A tyrosine stands out from a helix of the target, a DUF2226 domain-containing protein from Stygiolobus, close to a tryptophan on a neighbouring strand. Glutamates lie all around them. The binding outcomes reported here, like the structures, came from a model and were never measured.

Target sequence: MVELKNDERIFRFVMKFIELREKLGDNLIKVTLEENKNEIVVYVRDKVDFTIDSVKFKSIKEELKEKLTQINGVRKVIFEENKVKVFVDKIYPELFETVSVTVYEIGKEFGEEIEWEIEEIT

Starting binder, a 64-residue minibinder: MPSPLLDAELEMIRYMMRQFSRWARRIRERGGRSERDAEKIQRVRRLLAARMAEAERALRAAQA

Computed backbone of the complex, before any changes:
């Protein structure tokens, strides 16, 4: 019984992944199953404008913008090609560290190495 | 027995050092011989070196 339930969950996960890959194309990064919450988490590059029951979407660009703009001293975040540009009031060591850690942690969650640049707004 | 938390911290610090190297290179390529730019680079370098030294000490303590 337990083995049969696990096999069914695996098959449903695979079928959902195929459906999502067709819908999202290159926007899809990965799909995970959060067992503690009975929730499928779908990681995408850009946010989507639709919903799917029991699916939570996470966008790498939205997470980067949200988290980076929360950092004291960060004024603007712009996405260019495959990098994120972070504009700050002043580059000091702890700010450089905080931005770097924030981008690293998001990259780790999404399974992506994120290239970024930091510049002062004059 | 290796510590997954320490390995993750070392990976993060190596990432920060790569990002620092790219940043410092871009400043130099813009012809940045200014004393102000040199000071910024050195201050960040010192912080990252301190983070690496802390992590290396923790690694040695965990392996002892």
């Amino acid at each position: 019984m337990v083995e049969l339930k696990n096999d069914e969950r695996i098959f449903r996960f695979v079928m959902k992944f195929i459906e999502l890959r067709e819908k999202l194309g290159d926007n899809l990064i990965k799909v995970t199953l959060e067992e503690n919450k009975n929730e499928i988490v779908v990681y995408v590059r850009d946010k989507v404008d639709f919903t799917i029951d029991s699916v939570k979407f996470k966008s790498i660009k939205e997470e980067l913008k949200e988290k980076l703009t929360q950092i004291n001293g960060v004024r603007k975040v712009i996405f260019e090609e495959n990098k994120v540009k972070v504009f700050v009031d002043k580059i000091y060591p702890e700010l450089f560290e905080t931005v770097s850690v924030t981008v690293y942690e998001i990259g780790k969650e999404f399974g992506e190495e994120i290239e970024w640049e930091i510049e002062e707004i004059t | 027995m290796p510590s997954p938390l320490l390995d993750a911290e070392l990976e993060m610090i190596r990432y920060m050092m790569r990002q620092f190297s790219r940043w410092a290179r871009r400043i130099r390529e813009r012809g940045g011989r200014s004393e102000r730019d040199a000071e910024k680079i050195q201050r960040v370098r010192r912080l990252l070196a301190a983070r690496m030294a802390e992590a290396e000490r923790a690694l040695r303590a965990a392996q002892a």

The binder's first helix ran from the target's Tyr104, past Trp116, to Phe96 and Ile118. Its second helix covered the target's Pro93 and Glu97. Each trial made two swaps in the running best, initially this starting design.

Trial 1 changed the binder's Arg26 to Leu and Arg43 to Phe, and was predicted to be very damaging. Arg26 had formed a salt bridge with the target's Glu117, and Arg43 had rested on Pro93. The variant could not be placed reliably, so its contacts were unknown. Leucine cannot pair with a carboxylate, but either swap could have been responsible.

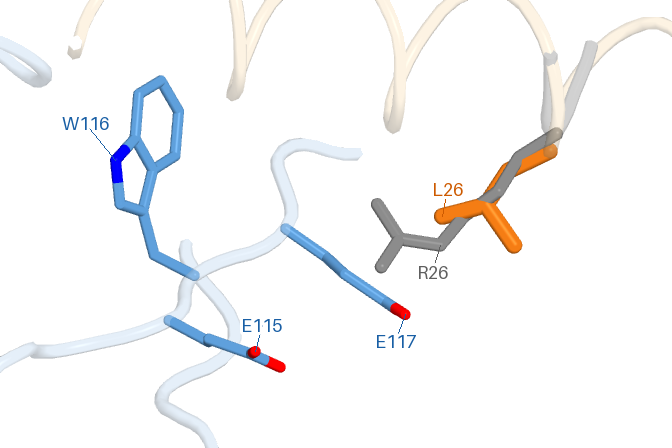
Arg26 to Leu near the target's Glu115, Trp116 and Glu117, with the old side chain gray, the new one orange and target residues blue. Here and below, any dashes link polar atoms that lie close in one sampled model; the discussion ignores those that don't recur across predictions.

In trial 2, Tyr15 to Arg with Leu47 to Met was expected to hurt badly. The binder's Tyr15 had lain against the target's Tyr104 while hydrogen bonding to Trp116 and the Ile114 backbone, and Leu47 had covered Pro93 and Glu97. No dependable binding position emerged. Arginine may have been a poor substitute for a ring linking the target's helix and strand.

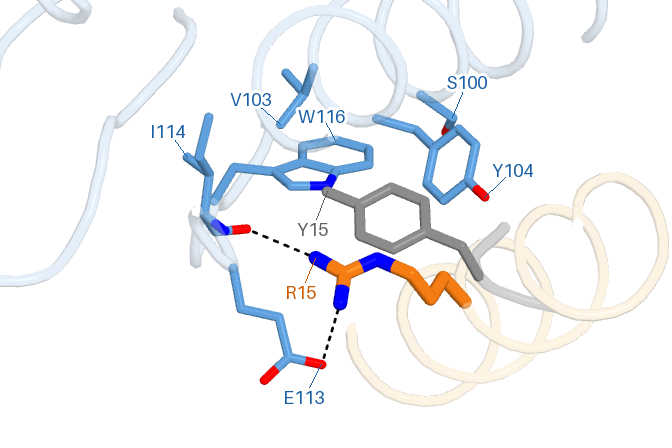
Tyr15 to Arg among the target's Tyr104, Ile114 and Trp116.

Trial 3 combined Arg43 to Gly with Val44 to Ile, a pair predicted to be helpful. On the second helix, Arg43 had sat near the target's like-charged Lys90, whereas glycine merely grazed Pro93. Ile44 kept valine's contacts with Pro93 and Phe96. Less repulsion or fuller hydrophobic packing could explain the gain. Both swaps were carried forward in the new running best.

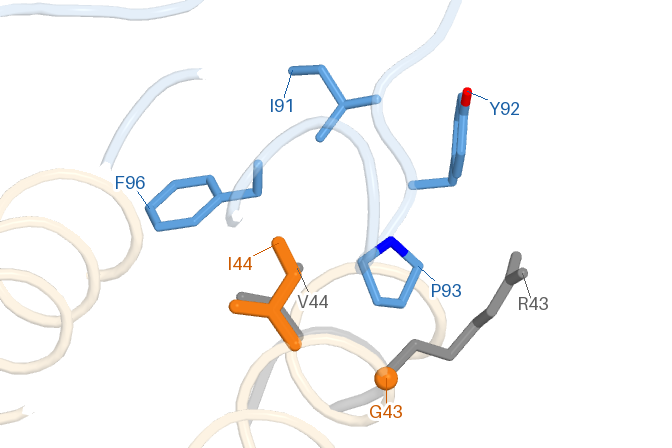
Val44 to Ile and Arg43 to Gly beside the target's Pro93 and Phe96.

Arg36 to Asn and Arg51 to His, in trial 4, were predicted to be harmful. These second-helix arginines had formed salt bridges with the target's Glu120 and Glu97, respectively. Asn36 made no lasting contact, while His51 touched and hydrogen bonded to Glu97. New contacts elsewhere apparently did not repay the lost charge pairing.

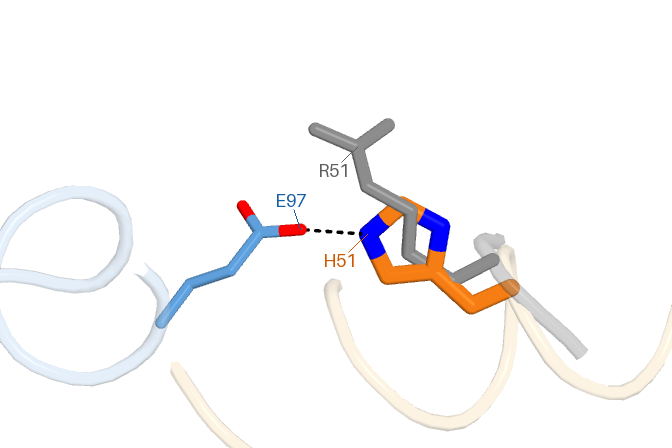
Arg51 to His beside the target's Glu97.

Trial 5 made Tyr15 to Phe and Arg18 to Lys, which were expected to hurt. Lys18 preserved the salt bridge to the target's Glu113. Phe15 lay against Val103 and Tyr104 but, lacking a hydroxyl, lost the hydrogen bonds to Ile114 and Trp116. That loss seemed the likelier cause.

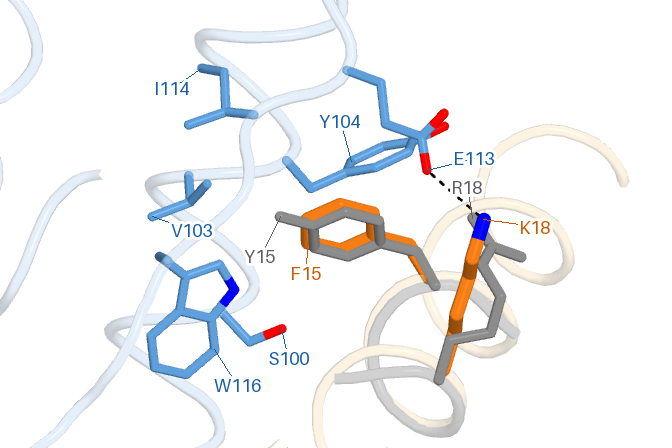
Tyr15 to Phe and Arg18 to Lys near the target's Tyr104, Glu113, Ile114 and Trp116.

For trial 6, Tyr15 to Ala and Gln19 to Leu were predicted to be severely damaging. Gln19 had leaned on the target's Trp116, and alanine removed both ring and hydroxyl from position 15. The variant's placement was too uncertain to read contacts from, though the result again suggested that the binder's tyrosine mattered.

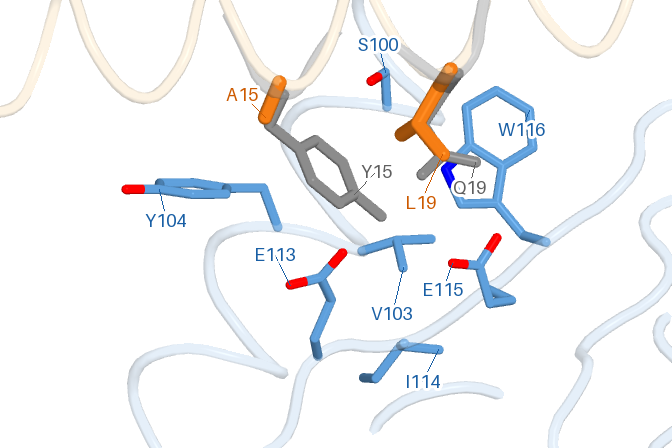
Tyr15 to Ala and Gln19 to Leu, overlaid on the earlier design's pose, near the target's Tyr104, Ile114 and Trp116.

Trial 7, Met12 to Asn with Gln19 to Met, was predicted to be tolerated, with no real change. The shorter Asn12 kept contact with the target's Tyr104 but lost Val101. Met19 lay on Trp116 as glutamine had, and the binder's Tyr15 gained packing there. Position 19 apparently did not need an amide. The running best stood.

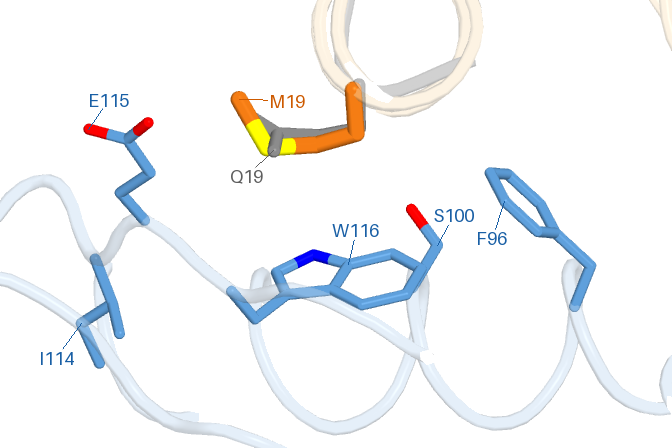
Gln19 to Met near the target's Phe96, Ser100 and Trp116.

Lys40 to Leu and Leu47 to Ile, in trial 8, were predicted to be harmless but no improvement. Position 40 traded a salt bridge with the target's Glu120 for packing on Ile91, Tyr92 and Pro93. Ile47 added Glu94 to leucine's contacts, while the binder's Trp23 lost Ile91 and Ile118. Gains and losses may have cancelled, and neither swap was kept.

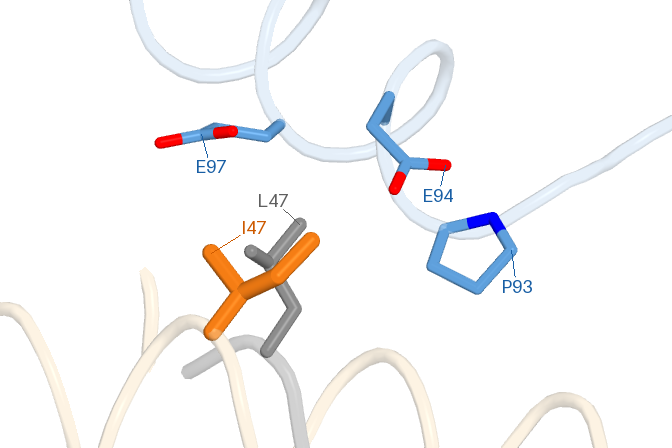
Leu47 to Ile against the target's Pro93, Glu94 and Glu97.

Trial 9 paired Met16 to Gln with Leu47 to Thr and was expected to hurt greatly. Met16 had lain across the target's Glu97 and Ser100, whereas glutamine only hydrogen bonded to Ser100. The smaller Thr47 scarcely reached Pro93 and Glu97, and the binder's Arg30 lost its salt bridge to Glu119. Polar replacements probably left this helical face poorly covered.

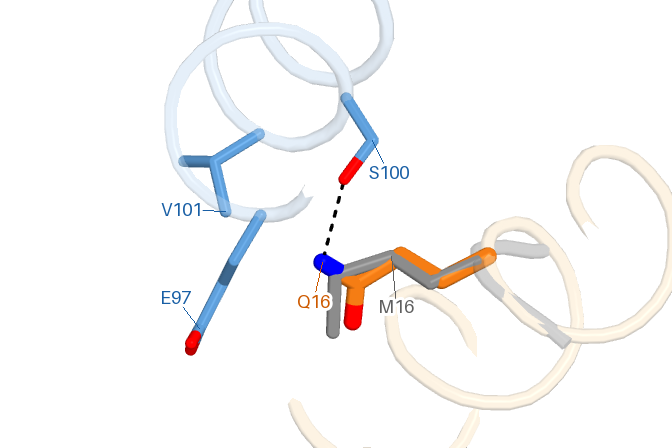
Met16 to Gln near the target's Glu97, Ser100 and Val101.

In trial 10, Met16 to Leu and Arg30 to Trp were predicted to be damaging. Leu16 touched the target's Ser100 and Val101 but left Glu97. Trp30 gave up the Glu119 salt bridge and found no stable partner. The binder's Arg26 also lost its bridge to Glu117, and Tyr15 its bond to Ile114, suggesting a looser hold along the strand.

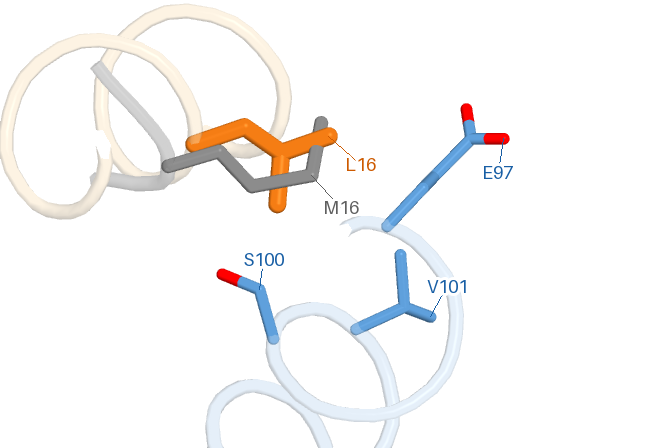
Met16 to Leu beside the target's Glu97, Ser100 and Val101.

Trial 11 tested Glu11 to Arg and Ser21 to Lys, predicted to be harmless and about level with the running best. Glu11 had touched the target's Tyr104 and paired with Lys108, while Arg11 only brushed Tyr104. Position 21 made no persistent contact either way. The salt bridge from position 11 therefore looked dispensable. Neither swap was retained.

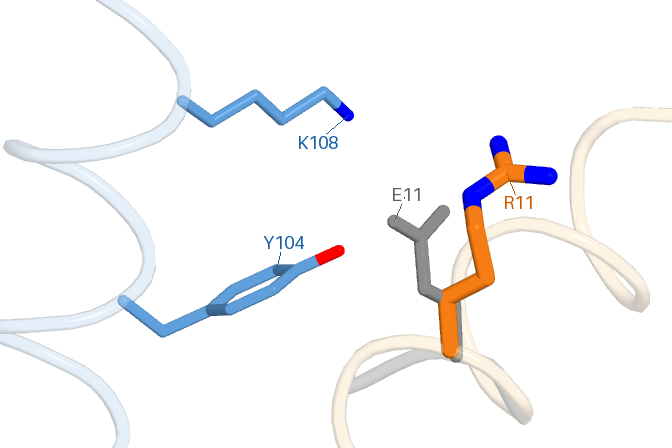
Glu11 to Arg near the target's Tyr104 and Lys108.

Met12 to Leu with Arg51 to Gln, trial 12, was predicted to be harmful. Leu12 kept methionine's contacts with the target's Val101 and Tyr104. Gln51 offered Glu97 a neutral hydrogen bond in place of a salt bridge, a plausible cost that echoed trial 4. The binder's Tyr15 also lost its bond to Ile114, although Glu11 and Gln19 gained hydrogen bonds.

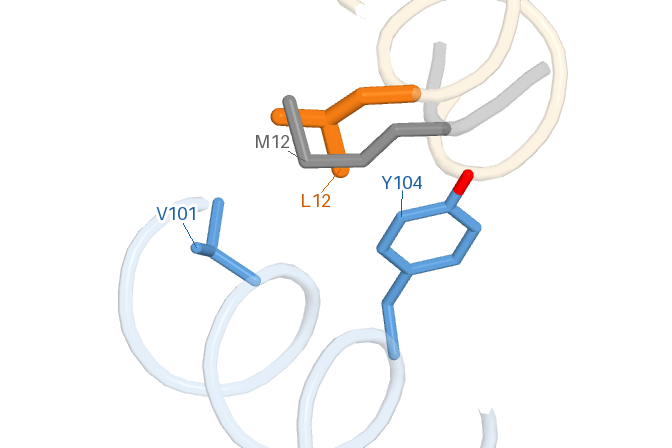
Met12 to Leu against the target's Val101 and Tyr104.

Trial 13 introduced Arg26 to Glu and Leu47 to Ile, together predicted to be highly damaging. Glu26 put a negative charge beside the target's Glu117, turning attraction into repulsion. Ile47 touched Pro93 and Glu94 but left Glu97, as did the binder's Met16, and Arg30 lost Glu119. Since Ile47 had been tolerated in trial 8, the charge reversal was the stronger suspect.

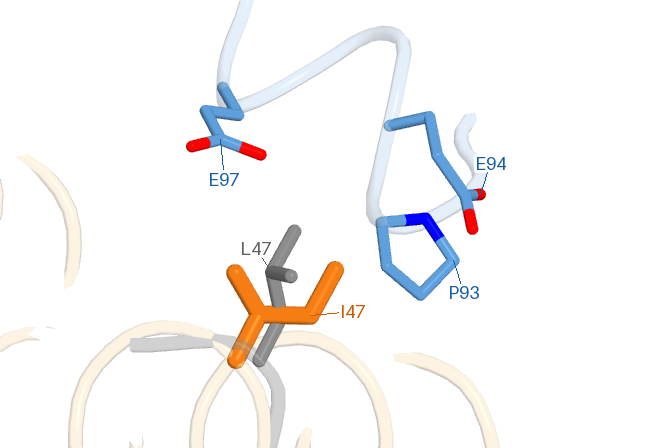
Leu47 to Ile near the target's Pro93, Glu94 and Glu97.

In trial 14, Phe20 to Ala plus Gly43 to Val was expected to hurt substantially. Ala20 still touched the target's Phe96, but a methyl group offers far less surface than a ring, which may have hollowed out the interface. Val43, like glycine, hardly met Pro93. The binder's Arg30 and Leu47 also lost contact with Glu119 and Glu97, respectively.

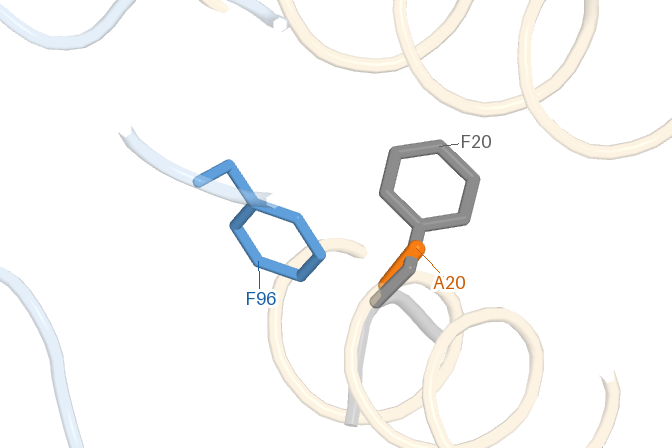
Phe20 to Ala beside the target's Phe96.

Trial 15 brought together Ala8 to Asp and Glu11 to Arg, and was predicted to be advantageous. Early in the first helix, Ala8 had only skimmed the target's Tyr104. Asp8 packed against Tyr104 and Lys108, hydrogen bonding to the former and forming a salt bridge with the latter, despite nearby Glu105. Arg11 gave up its predecessor's bridge to Lys108, as in trial 11, where no gain appeared. Asp8 thus probably drove the improvement, and both swaps entered the running best.

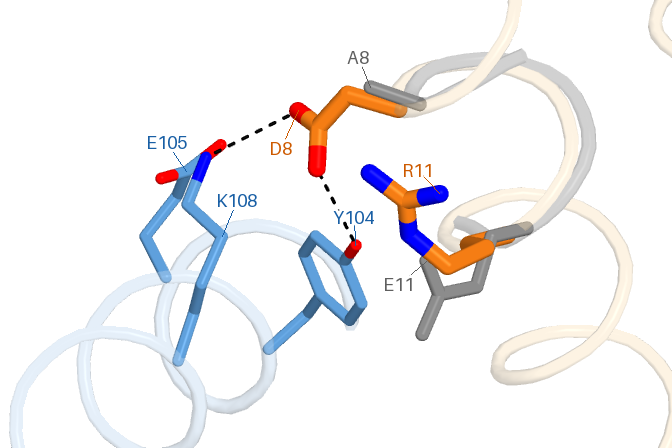
Ala8 to Asp and Glu11 to Arg near the target's Tyr104, Glu105 and Lys108.

Arg11 to Leu and Arg51 to Gln, in trial 16, were predicted to be very harmful. Leu11 remained at the fringe of the target's Tyr104, while Gln51 again reduced the Glu97 salt bridge to a hydrogen bond. That pointed toward position 51, although the contacts did not explain why the drop was larger than in trial 12.

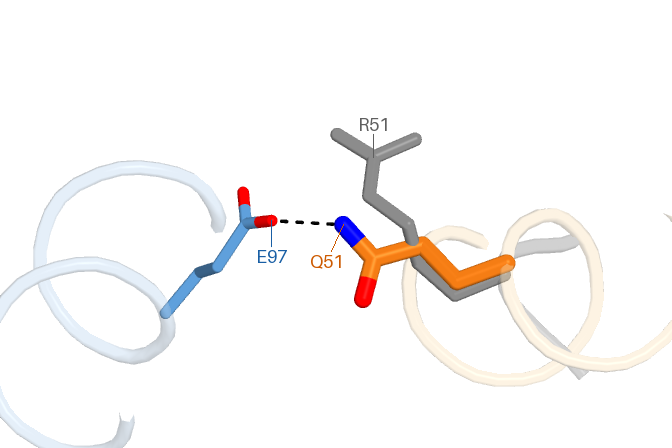
Arg51 to Gln beside the target's Glu97.

The best design overall came from trial 15 and carried Ala8 to Asp, Glu11 to Arg, Arg43 to Gly and Val44 to Ile. It was predicted to bind far better than the start, with a confidently modelled interface.

Final sequence: MPSPLLDDELRMIRYMMRQFSRWARRIRERGGRSERDAEKIQGIRRLLAARMAEAERALRAAQA

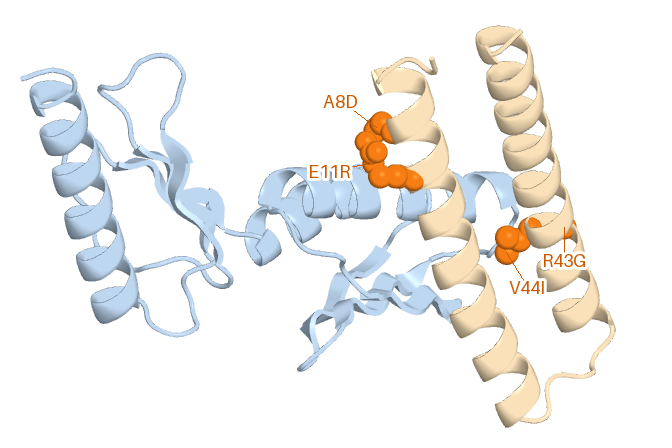
The final complex, with the target pale blue, the binder pale orange and side chains that differ from the start as orange spheres.

Because swaps came in pairs, the preferences at individual positions remained inferences. The predictions favored a tyrosine at binder position 15, with its ring on the target's Tyr104 and its hydroxyl available to Trp116 and the Ile114 backbone. They favored a hydrophobic centre of Met16, Phe20, Ile44 and Leu or Ile at 47, covering the target's Pro93, Phe96, Glu97 and Ser100. The binder's Trp23 belonged to that centre too, but was never varied.

Around the rim, the predictions favored arginines at binder positions 26 and 51, facing the target's Glu117 and Glu97, and an aspartate at 8, facing Tyr104 and Lys108. Positions 11, 12, 19 and 40 appeared more forgiving. They weighed against replacing Tyr15, putting small or polar side chains in the centre, neutralizing Arg51, and placing an acid opposite Glu117 or, more tentatively, a positive charge beside Lys90.